# Reshaping a nanobody against a phage associated protein

Target, a bacterial phage associated protein or one domain of it: MENGQRNKRFPLEKRIFYLEHSGRYLMICALSDYSQNKHTVVMANFIYPDEKTDWRNLDDLFNELVLEELQASFMDWYPTVEEAINRHLEDFS

Starting nanobody (VHH): DVQLQASGGGSVQAGGSLRLSCVASQNILEKANNGWYRQVPGSQRERVALIKRENTYYAGSVEGRFTISRDNAKNSIYLQMNNLKPEDSAVYYCRALSLGNYWGQGTQVTVSS

Predicted complex (target, then binder):
């Protein structure tokens, strides 16, 4: 059941989800750690389709937050990415 | 959107203390990934201290001298800076990460010998 082959080659995976939230679009960037079968929401940002988004800035932020996690072990991790997303939304709804 | 207002910077002699404050416009700080960062002109921003729920983190250069805290009733986080050194001089920024990434305006800390 675990992602053993994935663990050796691609242990960490960035995953991006777009959903409607409170009348706006919310981009959720998650990180999956297949070596430990755990998942977290790294960041979220409201996105407006009719406005320019500074995608480079969002990429830089994601990478910085991953580095912070590696130094601090600070994020909340869950058995599935769906649970991670649901918990994040509950915390800030 | 969430607004963050940082304050409490100033000038102090080495060995002195300062307390920085950051007030959020919405009640998000209890569960958000909150922190203080600092930047000297020409250098990359440096993480100083983080707080999320009951967990804290400190950069090695400030551990034992700085304390981050949160007051949920005042919707604020703080950075108590003790035994300040000239190398602590920088612009300090607060950040909160929730459904967005929010930064406060900087507050200047200057430590003289």
């Amino acid at each position: 059941m675990e992602n053993g082959q994935r663990n050796k080659r691609f242990p960490l995976e960035k995953r991006i989800f777009y959903l409607e939230h409170s009348g706006r679009y919310l981009m959720i960037c998650a990180l999956s750690d297949y070596s430990q079968n755990k998942h977290t929401v790294v960041m979220a940002n409201f996105i407006y389709p009719d406005e320019k988004t500074d995608w480079r800035n969002l990429d830089d932020l994601f990478n910085e937050l991953v580095l912070e996690e590696l130094q601090a072990s600070f994020m909340d991790w869950y058995p599935t990415v769906e649970e991670a997303i649901n918990r994040h939304l509950e915390d800030f709804s | 959107d969430v607004q963050l207002q940082a304050s409490g910077g100033g000038s102090v002699q080495a060995g002195g203390s300062l307390r920085l404050s950051c007030v959020a416009s919405q009640n998000i700080l209890e569960k958000a990934n909150n922190g203080w960062y600092r930047q000297v002109p020409g250098s990359q921003r440096e993480r100083v201290a983080l707080i999320k729920r009951e967990n804290t983190y400190y950069a090695g250069s400030v551990e034992g001298r700085f304390t981050i805290s949160r007051d949920n009733a005042k919707n604020s986080i703080y950075l108590q800076m003790n035994n300040l050194k000239p190398e602590d001089s920088a612009v300090y920024y607060c950040r909160a990460l929730s459904l967005g990434n929010y930064w406060g305006q900087g507050t200047q800390v200057t430590v003289s010998s």

The target site combines helical residues (acidic E64, E68, E69 and D91, hydrophobic L61, L65 and F92), a strand including A44, N45 and F46, and loop residues F74 and D76. Numbering is sequential along each chain. All structures and binding effects here are computed, and none has been tested experimentally.

## 1. L29F/N101D

Binder L29 in CDR1 has no steady target contact, while N101 in CDR3 rests against target L61. Is L29F/N101D predicted to bind less or more avidly than the starting design?

Result: Far less avidly. F29 remains unengaged and D101 still meets L61, but binder R95 loses its salt bridge to target E68. The added negative charge may suit this acidic surface poorly, though neither replacement is isolated.

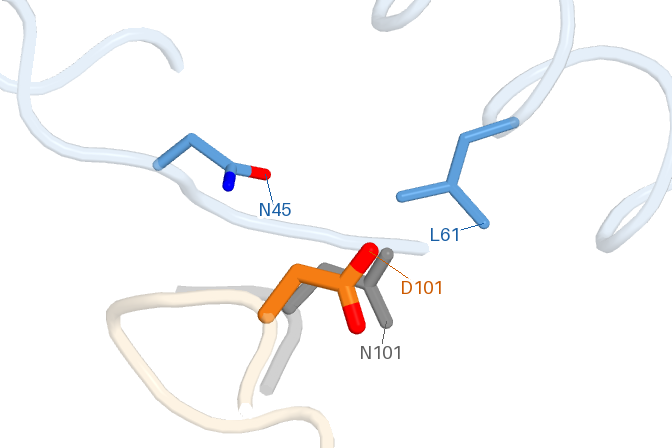
Binder N101D beside target N45 and L61, with the old side chain gray, the new one orange and target residues blue. These views use one predicted model apiece and draw its polar contacts as dashes; the discussion ignores those that don't recur across predictions.

## 2. R95K/N101D

In CDR3, R95 pairs with target E68, and N101 touches target L61. Is R95K/N101D harmful or helpful in the model?

Result: Very harmful, apparently. No reliable bound arrangement emerges. Lysine keeps the charge but lacks arginine's reach, which may matter, although D101 could also be responsible.

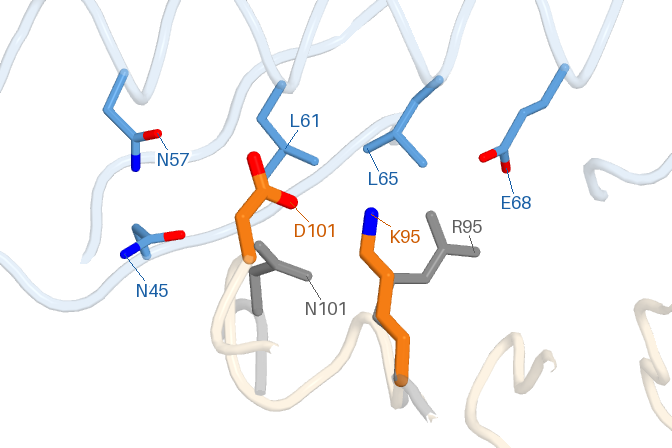
R95K/N101D laid onto the earlier pose, with target N45, N57, L61, L65 and E68.

## 3. K31R/L50F

Binder K31 in CDR1 forms a salt bridge with target D91 and lies against F92. L50 in CDR2 touches target F74. Does K31R/L50F help or hurt predicted binding?

Result: It hurts greatly, and the binder cannot be placed with confidence. Both side chains grow, so crowding is plausible, but their effects cannot be separated.

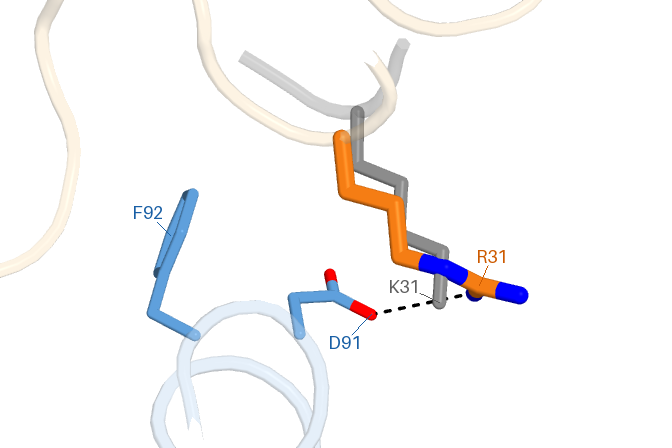
K31R beside target D91 and F92.

## 4. Y57N/G100L

Binder Y57 in CDR2 sits against target A72, while G100 in CDR3 only grazes target A44 and N45. Should we expect Y57N/G100L to bind less or more avidly than the running best?

Result: More avidly, and both replacements carry forward. N57 keeps the A72 contact, and L100 covers target A44, N45 and F46. Binder N33 gains hydrogen bonds to target E68 and E69, and K52 to the F74 backbone, while R53 loses its bridge to target D91. Giving position 100 a side chain that reaches the strand plausibly helps, but Y57N may contribute.

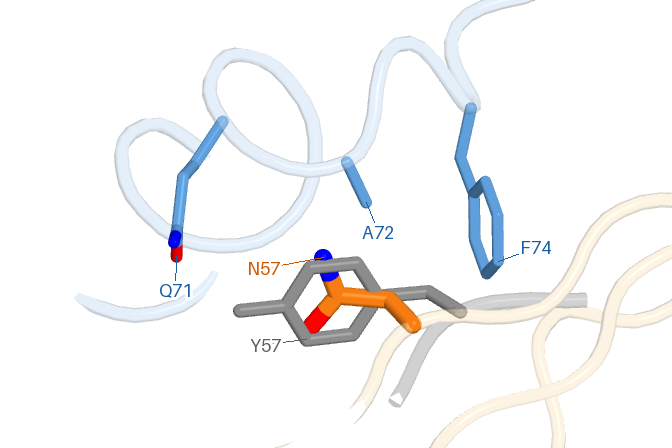
Y57N beside target Q71, A72 and F74.

## 5. A32S/N33S/L100N

In CDR1, A32 brushes target F92, and N33 hydrogen-bonds to target E68 and E69 and touches F74. Binder L100 covers the strand. Is A32S/N33S/L100N harmful or helpful to modelled binding?

Result: Neither, apparently, so the running best stands. S32 meets F92, S33 keeps only the E69 bond, and N100 lies against target F46, bonding to its backbone and to N45. Hydrogen bonds may substitute for leucine's packing here.

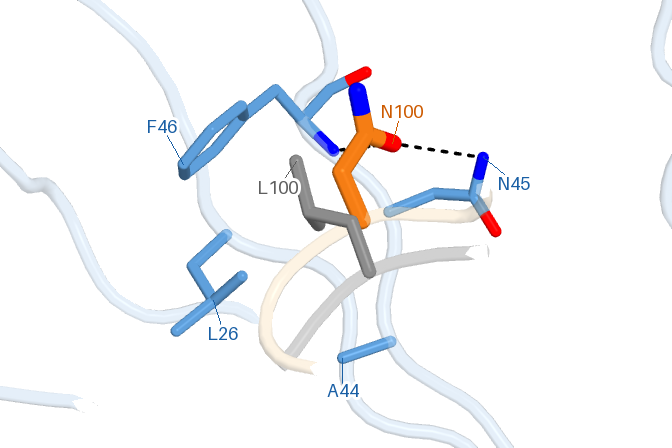
L100N beside target L26, A44, N45 and F46.

## 6. S98G

Binder S98 in CDR3 rests on target F92. Does S98G help or hurt predicted binding?

Result: It helps, giving a new running best. G98 only skims target H88 and F92, but neighboring binder L99 gains contact with target F46. Glycine's small size and backbone freedom may let the loop settle better.

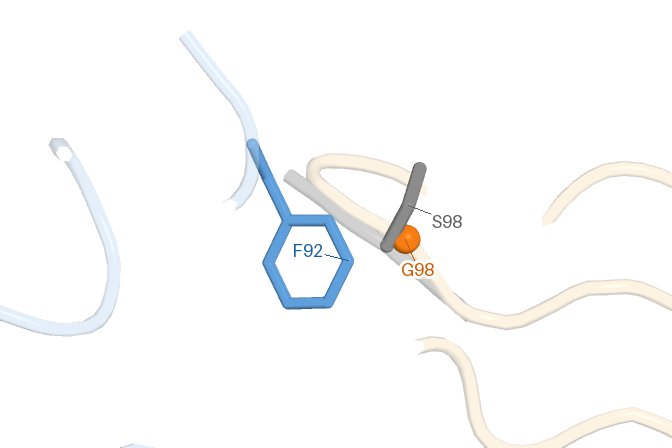
S98G beside target F92.

## 7. R95S/G98I

Binder R95 bridges to target E68, and G98 lightly touches target H88 and F92. Is R95S/G98I predicted to bind less or more avidly than the running best?

Result: Far less avidly, with no dependable pose. Serine cannot supply the salt bridge, and branched isoleucine may crowd the loop. Either could account for the loss.

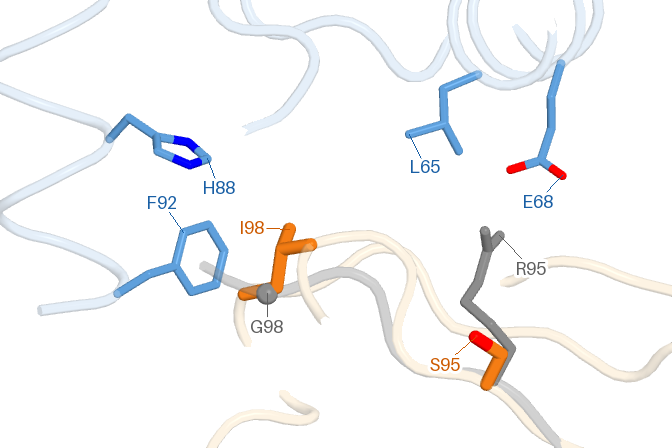
R95S/G98I laid onto the earlier pose, with target L65, E68, H88 and F92.

## 8. A32S/L50I/K52D

Binder A32 touches target F92, and L50 touches target E68 and F74. K52 in CDR2 lies along F74, bonds to its backbone and pairs with target D76. Is A32S/L50I/K52D harmful or helpful in the model?

Result: Very harmful, apparently. No convincing complex forms. Reversing the charge opposite D76 is the likeliest cause, though the other replacements cannot be excluded.

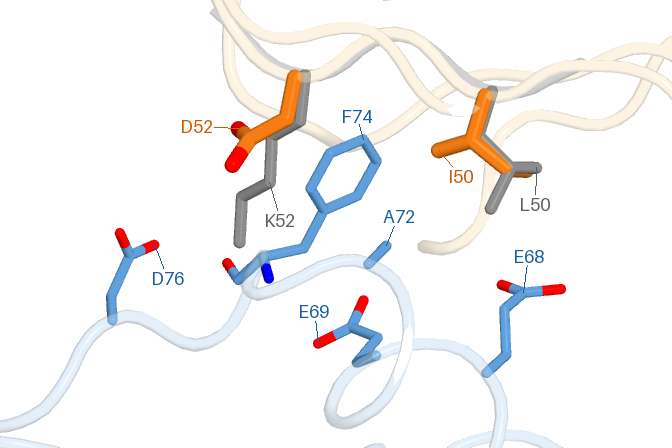
L50I/K52D laid onto the earlier pose, with target E68, E69, A72, F74 and D76.

## 9. N33K/N101S

Binder N33 bonds to target E68 and E69 and touches F74, while N101 meets target L61. Does N33K/N101S help or hurt computed binding?

Result: It hurts. K33 bridges to E68 and keeps F74 but gives up E69, and S101 scarcely reaches L61. Binder K31 loses its bridge to target D91, and R53 switches from target D76 to D91. The new charge pairs apparently fail to repay the disruption.

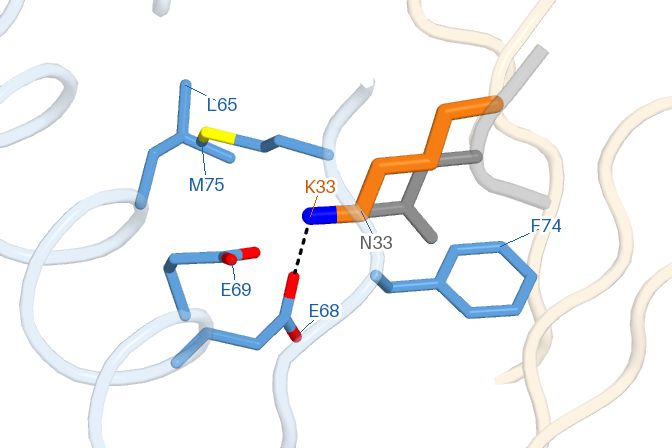
N33K beside target L65, E68, E69, F74 and M75.

## 10. N57D/N101D

Binder N57 and N101 touch target A72 and L61, respectively. Should we expect N57D/N101D to bind less or more avidly than the running best?

Result: Far less avidly. D57 contacts target A72 and F74, D101 only grazes target A44 and L61, and binder N33 loses its bond to target E68. As in designs 1 and 2, which share N101D, repulsion from the acidic site is plausible.

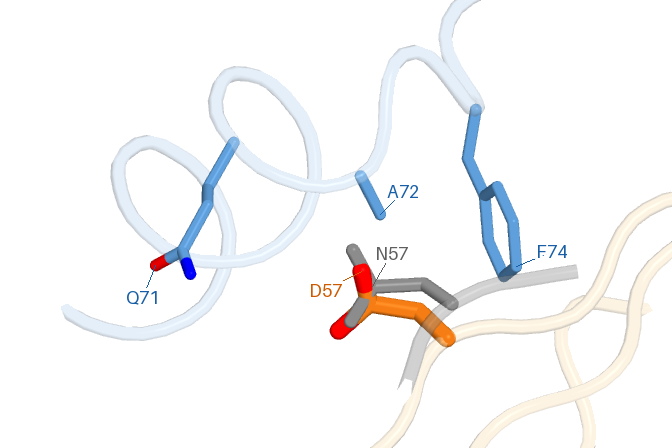
N57D beside target Q71, A72 and F74.

## 11. L50M

Binder L50 lies against target E68 and F74. Is L50M harmful or helpful to predicted binding?

Result: Harmful, apparently. M50 keeps both partners, and framework Y37 gains packing against E68. However, binder N33 loses its E68 bond and L99 leaves target F46, suggesting that the longer side chain shifts the wider interface.

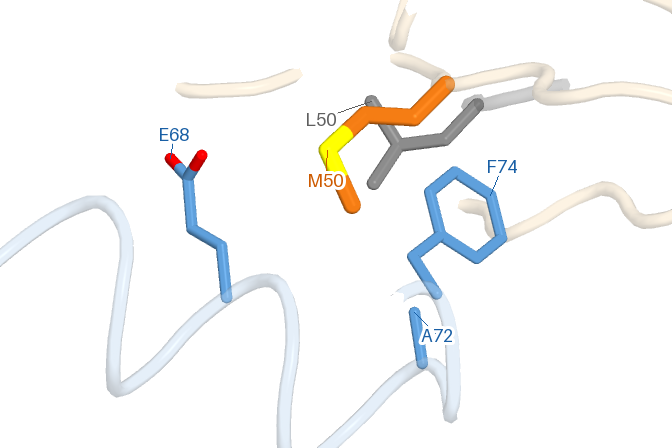
L50M beside target E68, A72 and F74.

## 12. N33S/L50M/N101V

Binder N33 engages target E68, E69 and F74, L50 touches E68 and F74, and N101 meets target L61. Does N33S/L50M/N101V help or hurt modelled binding?

Result: It helps, and all three carry forward. S33 bonds to E69, while M50 and V101 keep their predecessors' partners. Binder R95 adds a bridge to E69, and framework Y37 and R47 settle against E68, though L99 leaves target F46. Valine may suit hydrophobic L61, and the smaller serine may accommodate methionine, which was unfavorable alone.

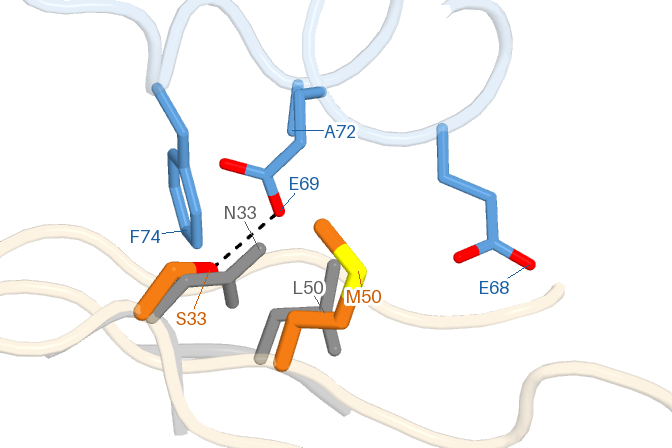
N33S/L50M beside target E68, E69, A72 and F74.

## 13. R53D

Binder R53 in CDR2 forms a salt bridge with target D76. Is R53D predicted to bind less or more avidly than the running best?

Result: About equally avidly, and it is not kept. D53 places a like charge near D76, so the contacts do not explain this tolerance.

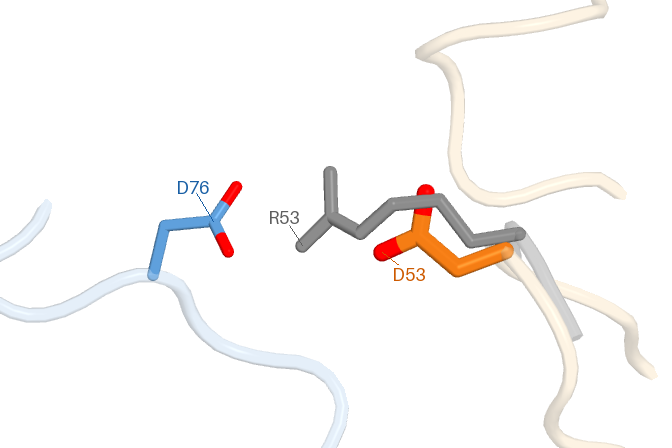
R53D beside target D76.

## 14. S33Y/G98R

Binder S33 bonds to target E69, and the G98 backbone to target H88. Is S33Y/G98R harmful or helpful in the model?

Result: Very harmful, apparently. Y33 touches target L65, E69 and F74 and bonds to E68. R98 keeps the H88 bond and bridges to target D91. Yet binder K31 loses its packing against D91, and both K31 and A32 come off target F92. The bulky newcomers may displace contacts worth more than those they add.

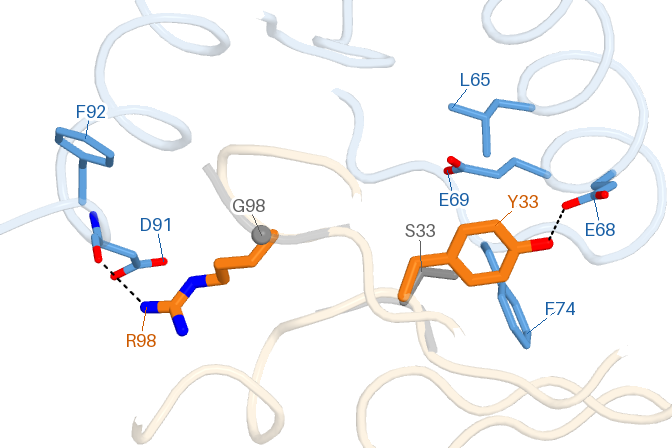
S33Y/G98R beside target L65, E68, E69, F74, D91 and F92.

## 15. M50L

Binder M50 touches target E68 and F74. Does M50L help or hurt predicted binding?

Result: Neither, so methionine stays. L50 retains only the F74 contact. This suggests that the gain in design 12 comes from N33S, N101V or both.

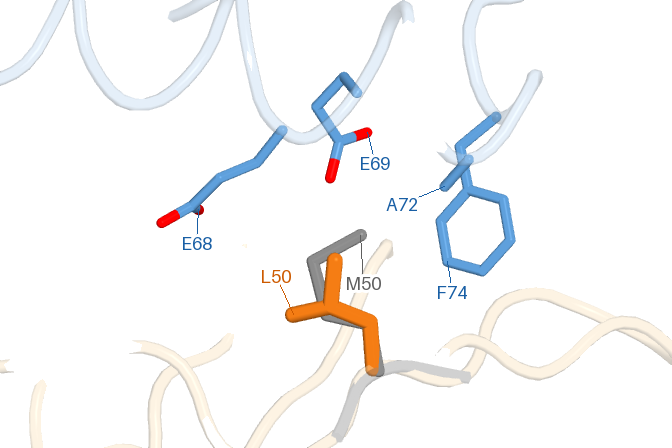
M50L beside target E68, E69, A72 and F74.

## 16. K31G/N57S/R95Y

Binder K31 engages target D91 and F92, and binder N57 bonds to target Q71 and touches A72. R95 lies against target L65 and bridges to E68 and E69. Should we expect K31G/N57S/R95Y to bind less or more avidly than the running best?

Result: Less avidly. G31 and S57 make only glancing contacts, and Y95 makes no steady one. Framework R47 gains a bridge to target E68, but this probably cannot offset removing two well-paired positive charges.

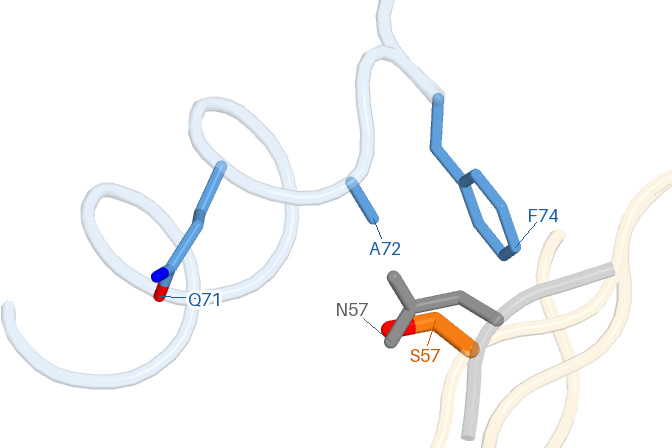
N57S beside target Q71, A72 and F74.

## What the target asks of a binder

The best design carries N33S/L50M/Y57N/S98G/G100L/N101V. It is predicted to bind far better than the start, with a confidently modelled interface.

Its sequence: DVQLQASGGGSVQAGGSLRLSCVASQNILEKASNGWYRQVPGSQRERVAMIKRENTNYAGSVEGRFTISRDNAKNSIYLQMNNLKPEDSAVYYCRALGLLVYWGQGTQVTVSS

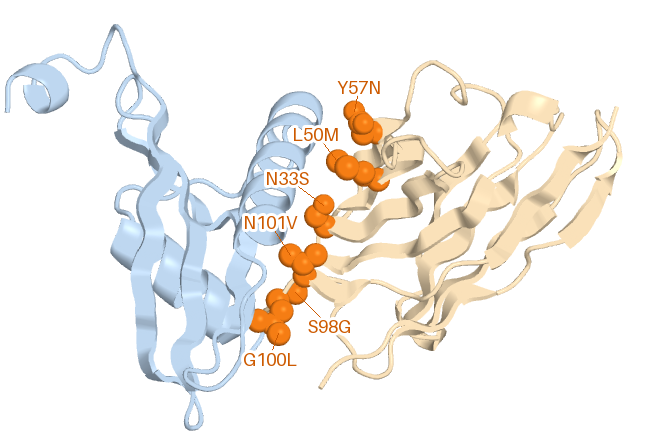
The whole final complex, target pale blue and binder pale orange, with side chains that differ from the start as orange spheres.

The predictions favor positive side chains facing the target's acids: binder R95 at E68 and E69, K31 at D91, and K52 at D76. Every design replacing one of these fares worse, though always alongside other changes. Binder R53 appears dispensable.

They also favor a small polar residue at binder position 33 to meet target E69, glycine at 98, and leucine at 50 against target F74, with methionine comparable once S33 and V101 are present. Leucine or asparagine at binder 100 reaches the target strand, asparagine at 57 meets target Q71 and A72, and hydrophobic L97 and V101 cover target L65 and L61.

The models argue against aspartate at binder 101 or 52 and bulky residues at 33 or 98, although that evidence comes from combined replacements. Even a side chain that adds contacts can be unfavorable when existing ones are lost.